Biochemist: Which surface of the target, a polyketide cyclase, does this 78-residue minibinder cover?

The target sequence is MTTYSQPAIIWPEKYTPGETDNYASNEVIIKDLSVLDVWEYLIDTKAWPTYYNNAENIVVGDGSQTKLAANATFVFDTFGFHVSSKVEEFELSNDGNLARLAWSGTFGEGDEFSDVYHAWLIENLPNNRVRILTEESQIGKLPQQLAQTLPNPMINGHQAWLVGLANSAKNKTSY

The starting binder is MKVKLLEIRLREFPKTGARLFGVQYEDEDTGDEYVLNKFVKEGEEEVFLSIDEFLEEFIDEIEEYLAKNGLYLRVEEN

Folding the sequences together gives this model.
Amino acid sequence: MTTYSQPAIIWPEKYTPGETDNYASNEVIIKDLSVLDVWEYLIDTKAWPTYYNNAENIVVGDGSQTKLAANATFVFDTFGFHVSSKVEEFELSNDGNLARLAWSGTFGEGDEFSDVYHAWLIENLPNNRVRILTEESQIGKLPQQLAQTLPNPMINGHQAWLVGLANSAKNKTSY
Amino acid sequence: MKVKLLEIRLREFPKTGARLFGVQYEDEDTGDEYVLNKFVKEGEEEVFLSIDEFLEEFIDEIEEYLAKNGLYLRVEEN
């Protein structure tokens, strides 16, 4: 049995995979791309709608700038939901070989209230490749219904996000 | 698209008994790699994978690996 030894998402206890209502993990490894190349297109939310059509109306803090930062709040629309988010992890290693971004988010009200944690890990690999990992764990009645859907729509959405991010970084797409 | 199977992976979550099963493959045209993941909670006996036509070449290997880990492959047909 092969065990997983790469760096992994750091989960707050509340969002531990297996104890929540929905969880997805998406991962790609892209040749001729680096952490720093990808990081630029991930942390600047102005770029998101140019490569991922399920993220729109993004406002960071008071709206005076578009880049995420440690402890920043932001709101955005995705799949018809209005998500209120706070950046919980925002790290770029000193050598530029590892980066982490994670946010908590909420949407809906009452019985439809949902609480999510969405995390990213970007890692340089040997042979000029980059690993891009994104995982999300969700709590709520709607997340529970999504987990019962085959295929899980969060998996498909996040795959499109990863591919769009990687392609934009690779092509140096204007935003 | 021409692809190559690289690795079949298992990540365990001991606290909850959940498992994350992954199929890592390479797009031979670009050299980029993808991981198709399936999360299985403790007590679930079925693993559902999205299988491209090329993965059918490796179906026996995938099924053998799953069986050794107490899992079953179910392919969604298009």

Structural biologist: It covers an exposed strand and the neighboring loops. Binder E33 and V35, in its third strand, pair backbone to backbone with target I29 and E27, while other side chains rest against target P17, G18 and Y23. All structures and binding effects discussed here are computed, not measured.

Biochemist: What does R9K/L10K do in the binder's first strand?

Structural biologist: R9 hydrogen-bonds to target Q6 and forms a salt bridge with E27; L10 has no lasting contact. Predicted affinity falls, so the starting design stays. K9 keeps the bridge but loses the hydrogen bond, perhaps because lysine cannot span two partners as arginine can.

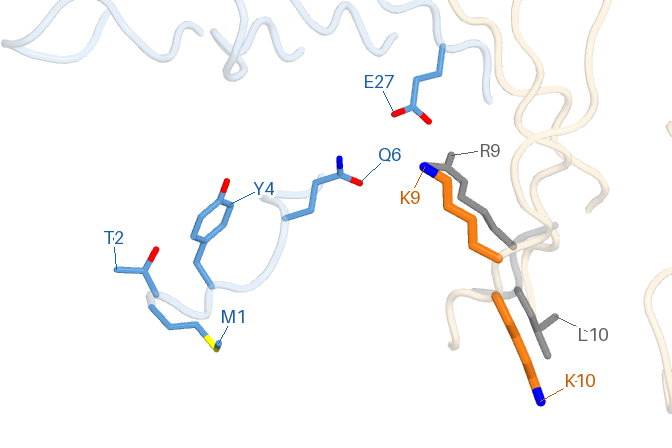
R9K/L10K near target Q6 and E27, with old side chains gray, new ones orange and target residues blue. Only one of the repeated predictions is pictured each time, with dashes for its possible hydrogen bonds; the text goes by what most predictions agree on, which may be fewer bonds.

Biochemist: And N37S/K41Y?

Structural biologist: N37, in the third strand, hydrogen-bonds to target S25, and loop residue K41 to the backbone of target T20. This variant is predicted to bind worse. Both replacements only graze the target, and binder R9 and T16 also lose hydrogen bonds. The combined polar losses may be responsible.

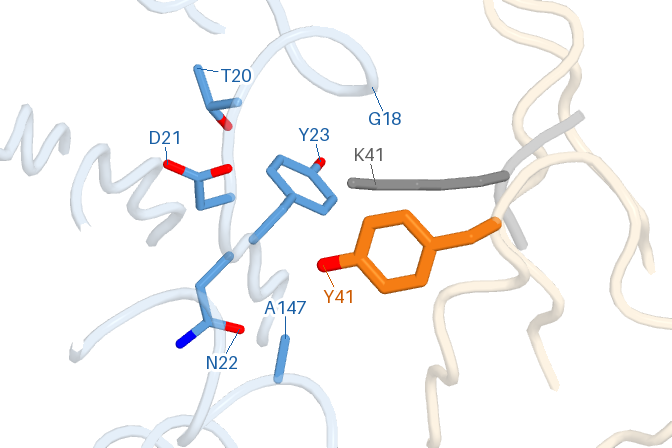
K41Y beside target T20, D21, N22 and Y23.

Biochemist: What about L49I/E53N?

Structural biologist: Neither L49, in the fourth strand, nor E53, in the helix, steadily touches the target. Predicted binding is improved, making this the running best. The new residues make no steady contact either. Elsewhere, binder F13 gains target Y23 and binder F48 gains target P151, while other contacts disappear, so the effect is probably indirect.

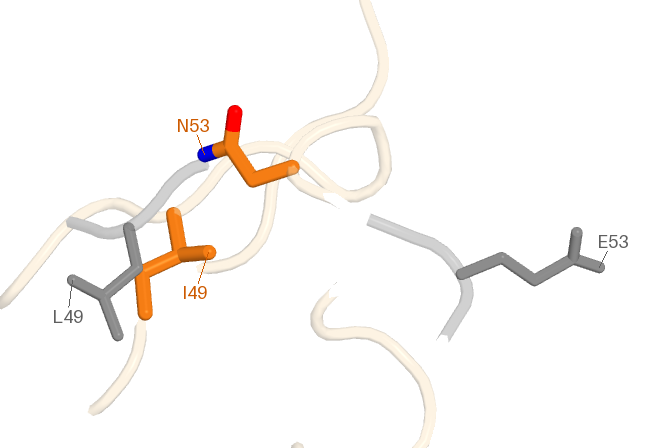
L49I/E53N, with no target residue close enough to show.

Biochemist: On that background, how does K15R/A18I fare?

Structural biologist: Loop residue K15 skims target E13, T16 and E19, and A18, in the second strand, skims target G18. The modelled interaction gets much weaker. I18 presses against G18, but the recently gained Y23 and P151 contacts vanish. Extra bulk against this target loop may displace the binder.

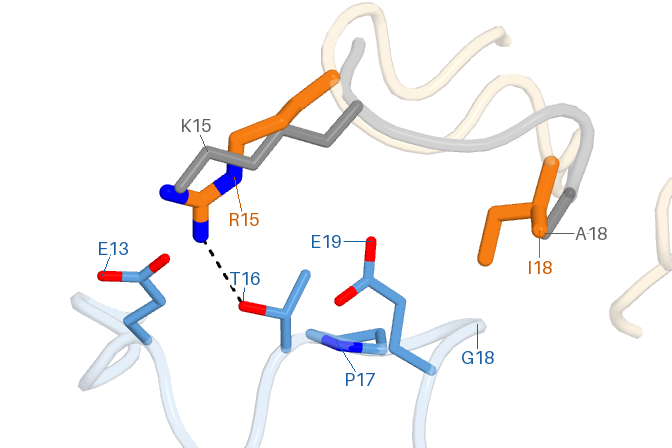
K15R/A18I near target E13, T16, G18 and E19.

Biochemist: What happens with L20F/F39Y?

Structural biologist: L20, in the second strand, rests on target S25, and F39, in the third, on target G18 and Y23. Predicted affinity falls sharply. F20 moves to Y23, while Y39 adds target P17 and a hydrogen bond to the G18 backbone. Binder F48 loses target P151. Larger side chains may gain local contacts at the expense of overall fit.

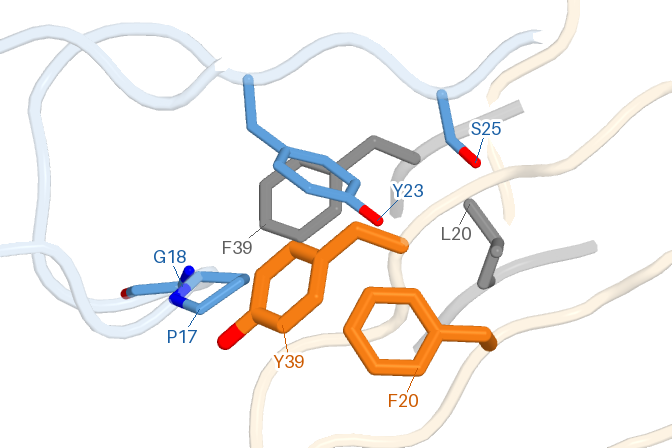
L20F/F39Y with target P17, G18, Y23 and S25.

Biochemist: And G31P/F39Y?

Structural biologist: G31, at the start of the third strand, brushes target K31; F39 again starts against target G18 and Y23. The pair is strongly disfavored by the calculation. P31 adds no contact, and Y39 again hydrogen-bonds to G18. Two large losses cast suspicion on tyrosine, although proline could also strain the strand.

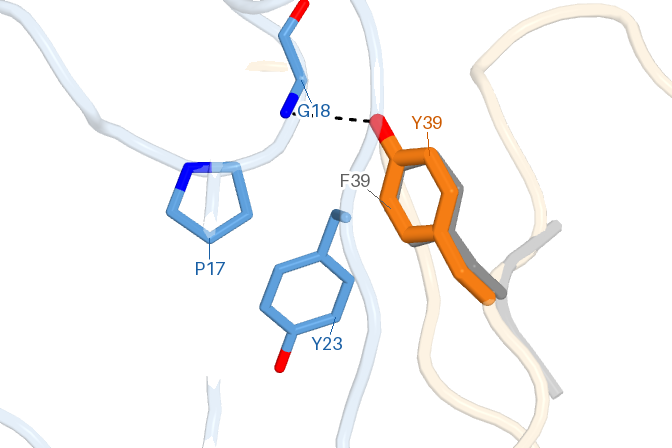
F39Y beside target P17, G18 and Y23.

Biochemist: What does T16I/L20F give?

Structural biologist: Binder T16, in a loop, lies against target G18 and E19, and L20 against target S25. Predicted binding is greatly reduced. No reliable bound arrangement emerges, so the new contacts cannot be read. L20F has now appeared in two large losses, though never alone.

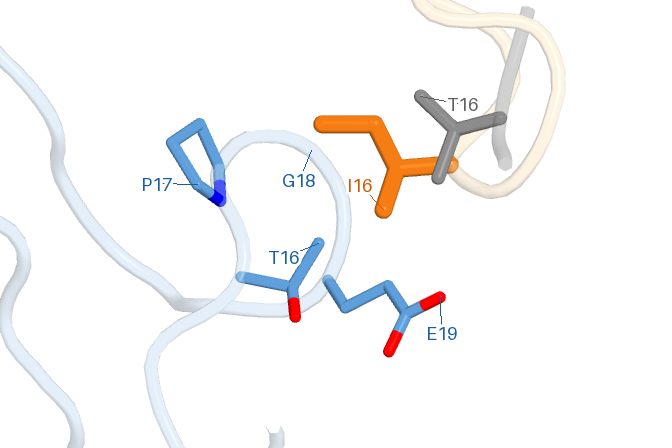
T16I, overlaid on the earlier design's pose, near target T16, P17, G18 and E19.

Biochemist: How about R9F/Q24H?

Structural biologist: R9 pairs with target E27, while Q24, in the second strand, lightly touches target I29. The variant is predicted to bind worse. H24 remains marginal and F9 has no steady partner. Removing the positive charge opposite a glutamate is the likely cost.

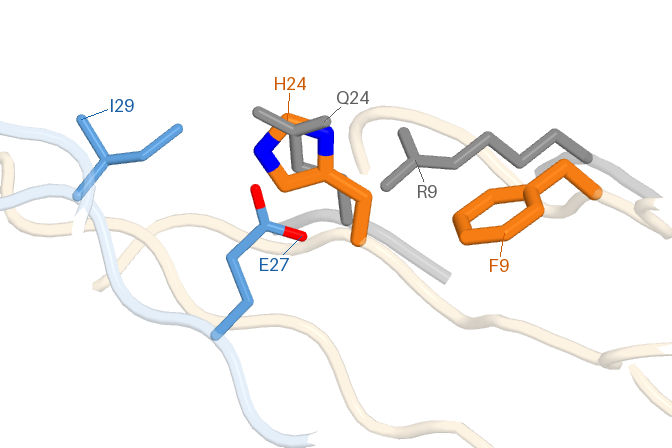
R9F/Q24H with target E27 and I29.

Biochemist: And T30D/G31Y, where a loop enters the third strand?

Structural biologist: Both original residues only graze target K31. The modelled interaction gets weaker. The replacements engage it no further, so the added negative charge yields no salt bridge. Contacts shift elsewhere, including losses at target Y23 and P151, but nothing local explains the result.

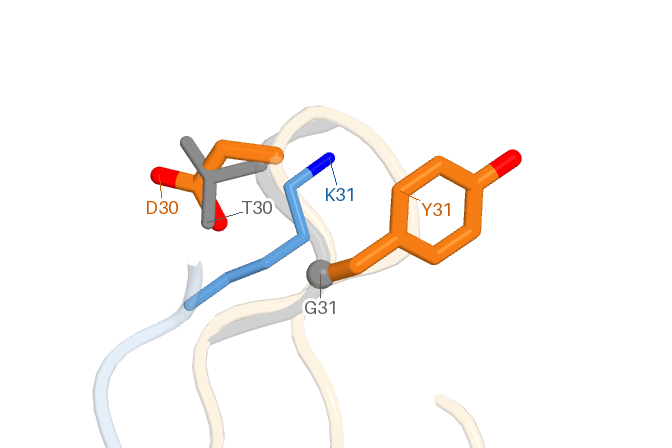
T30D/G31Y beside target K31.

Biochemist: What comes of K15R/Q24A?

Structural biologist: K15 has glancing contacts around target E13, and Q24 with target I29. Predicted affinity falls steeply. R15 does form a salt bridge with E13, while A24 loses contact. Both variants containing K15R fare badly, which suggests arginine is unsuitable here, though the contacts do not show why.

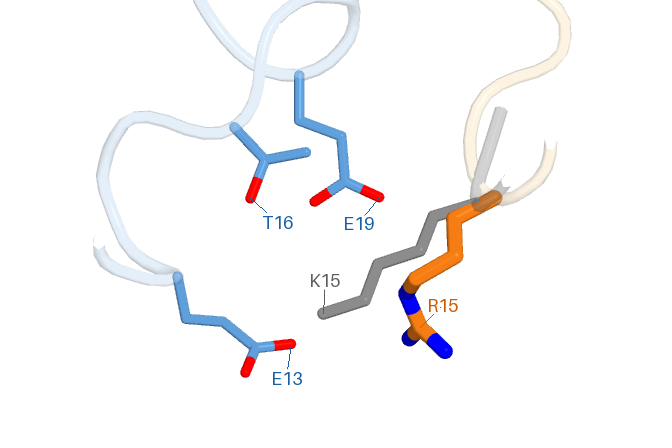
K15R near target E13, T16 and E19.

Biochemist: What about N37S/F39L in the third strand?

Structural biologist: N37 hydrogen-bonds to target S25, and F39 covers target G18 and Y23. Predicted affinity rises, and this becomes the running best. S37 touches S25 without the hydrogen bond, L39 sits against target P17 and Y23, and binder L20 also reaches Y23. Smaller side chains may let the sheet settle more comfortably. N37S was disfavored alongside K41Y, so serine is no guarantee, and neither mutation can take sole credit.

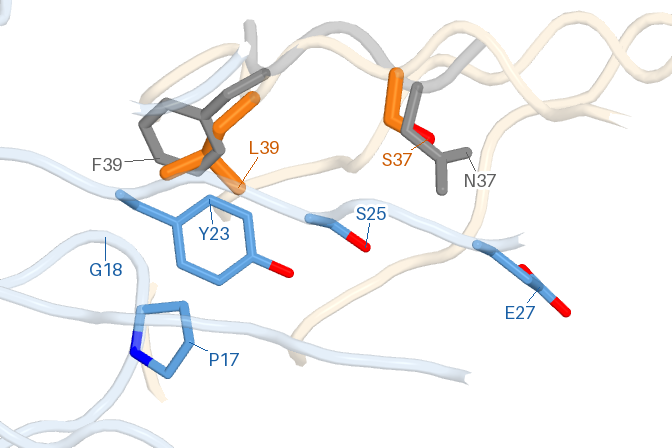
N37S/F39L with target P17, G18, Y23 and S25.

Biochemist: From there, what does T16I/G31D do?

Structural biologist: Binder T16 nestles against target T16, G18 and E19 and hydrogen-bonds to the P17 backbone; G31 skims target K31. Predicted binding is reduced. D31 gains a salt bridge with K31, but I16 retains only E19, and binder L20 loses its packing. Isoleucine lacks threonine's hydroxyl, whose loss plausibly outweighs the new charge pair.

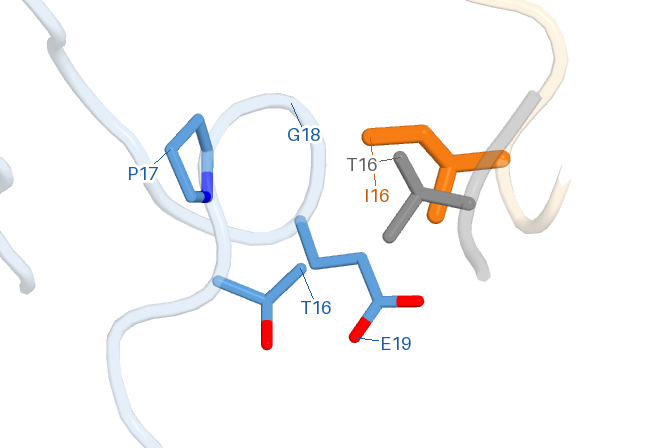
T16I against target T16, P17, G18 and E19.

Biochemist: And shortening two acids with E33D/E76D?

Structural biologist: E33 pairs with the backbone of target I29 and bridges to target R129; E76, in the fifth strand, leans on target L150. Predicted binding is essentially unchanged, so the running best stays. D33 preserves those interactions, while D76 slips to the edge of contact. Side-chain length seems to matter little here.

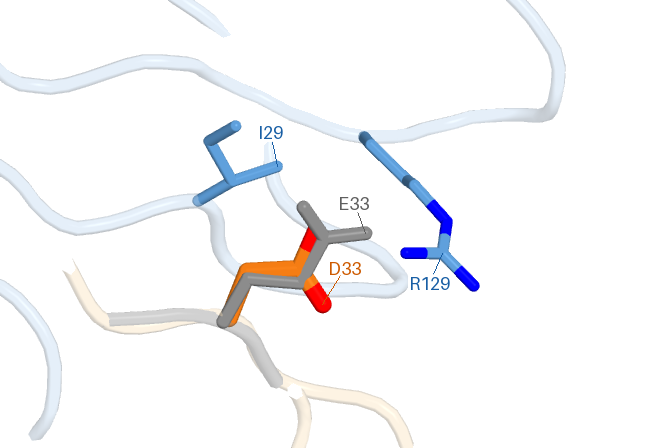
E33D with target I29 and R129.

Biochemist: How does F48T/E77V compare?

Structural biologist: F48, in the fourth strand, now lies on target L150; E77, in the fifth, has no steady partner. This variant is favored by the calculation and becomes the running best. T48 keeps L150, V77 stays out of contact, and binder S50 gains target L150 and P151. A smaller residue at 48 may let that loop approach, and both replacements are beta-branched, which suits strands. Their contributions cannot be separated.

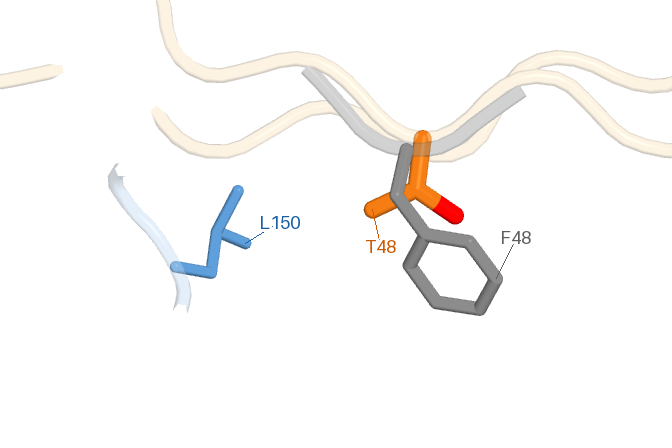
F48T beside target L150.

Biochemist: What about D32N/Y34F in the third strand?

Structural biologist: D32 touches target I30, hydrogen-bonds to the K31 backbone and forms a salt bridge with K170. Y34 rests on target V28. The modelled interaction stays about as strong, and the pair is not kept. Of these contacts only the salt bridge goes, suggesting that it and the tyrosine hydroxyl are dispensable.

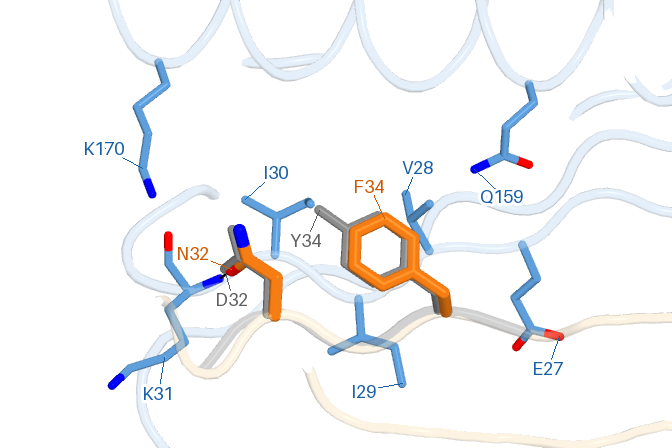
D32N/Y34F near target V28, I30, K31 and K170.

Biochemist: And L20I/K41F?

Structural biologist: L20 contacts target Y23 and S25; K41 touches target G18 and hydrogen-bonds to the T20 backbone. The variant is predicted to bind far worse. I20 scarcely reaches Y23, and F41 keeps G18 without the hydrogen bond. Both aromatic replacements of K41 lose that bond, a plausible shared cost, and isoleucine's earlier branching may spoil the packing.

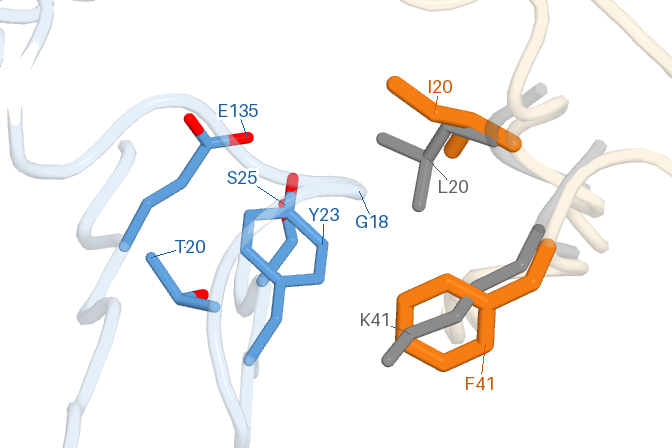
L20I/K41F with target G18, T20, Y23 and S25.

Biochemist: What happens with F13M/V35P?

Structural biologist: F13, in the first strand, lies on target P17, and V35 pairs with the backbone of target E27. Predicted affinity falls a long way, and the binder cannot be placed with confidence. Proline lacks an amide hydrogen and fits strands poorly, so disrupted pairing is likely, though F13M may contribute.

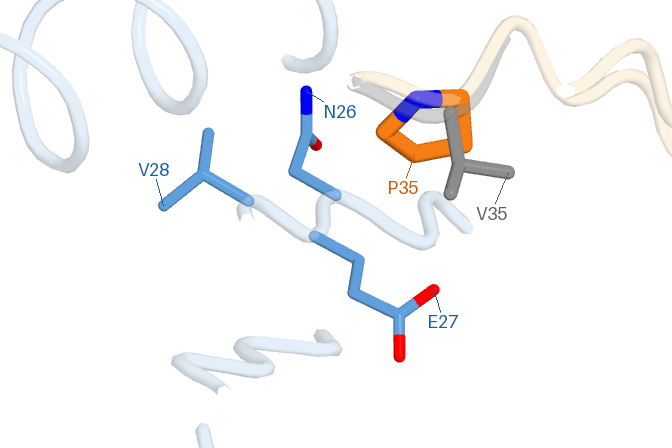
V35P beside target N26, E27 and V28.

Biochemist: And K15E/D32N?

Structural biologist: K15 now has no stable contact, while D32 engages target I30, K31 and K170. Predicted affinity holds roughly level, leaving the running best in place. E15 just brushes target T16, and N32 again gives up only the salt bridge, supporting the idea that this charge pair adds little.

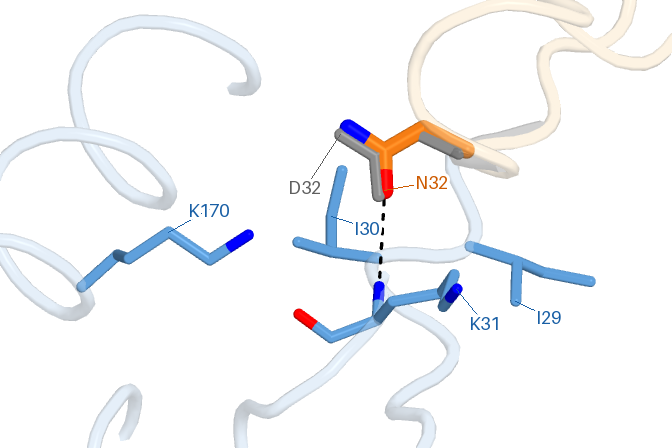
D32N near target I30, K31 and K170.

Biochemist: Which design is best overall?

Structural biologist: The one carrying N37S/F39L/F48T/L49I/E53N/E77V. It is predicted to bind far better than the start, with a confidently modelled interface.

Its sequence is MKVKLLEIRLREFPKTGARLFGVQYEDEDTGDEYVLSKLVKEGEEEVTISIDNFLEEFIDEIEEYLAKNGLYLRVEVN

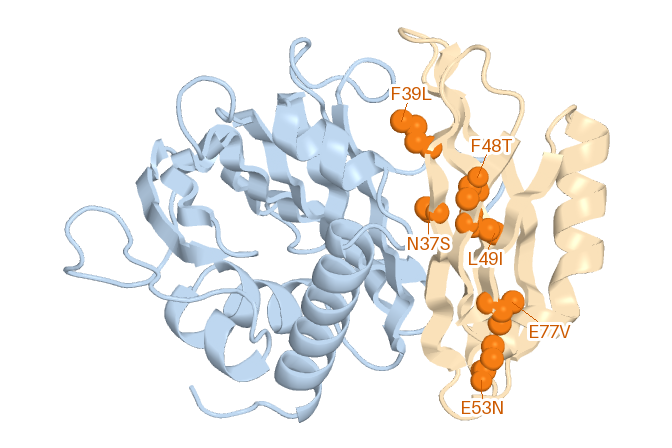
The whole final complex, with the target pale blue, the binder pale orange and side chains that differ from the start as orange spheres.

Biochemist: So what does this target want from a binder?

Structural biologist: The predictions favor an intact third strand, with binder positions 33 and 35 paired to target I29 and E27, an acid at 33 facing target R129, and an aromatic ring at 34 on target V28. Around that, they favor keeping binder R9 opposite target E27, F13 on target P17, and T16 and K41 as hydrogen-bond partners for the target's loop backbone.

For packing, they favor modest side chains: leucines at binder 20 and 39 against target Y23, serine at 37 in combination with L39, and T48 and S50 by target L150 and P151. The charge on binder 32 appears optional.

They disfavor variants with proline in the pairing strand, arginine at 15, isoleucine at 16, 18 or 20, phenylalanine at 20, tyrosine at 39, or aromatics at 41. Since the mutations come in pairs, these individual preferences are inferences. Overall, predicted binding seems to depend more on a close fit along the strand and loops than on an extra salt bridge.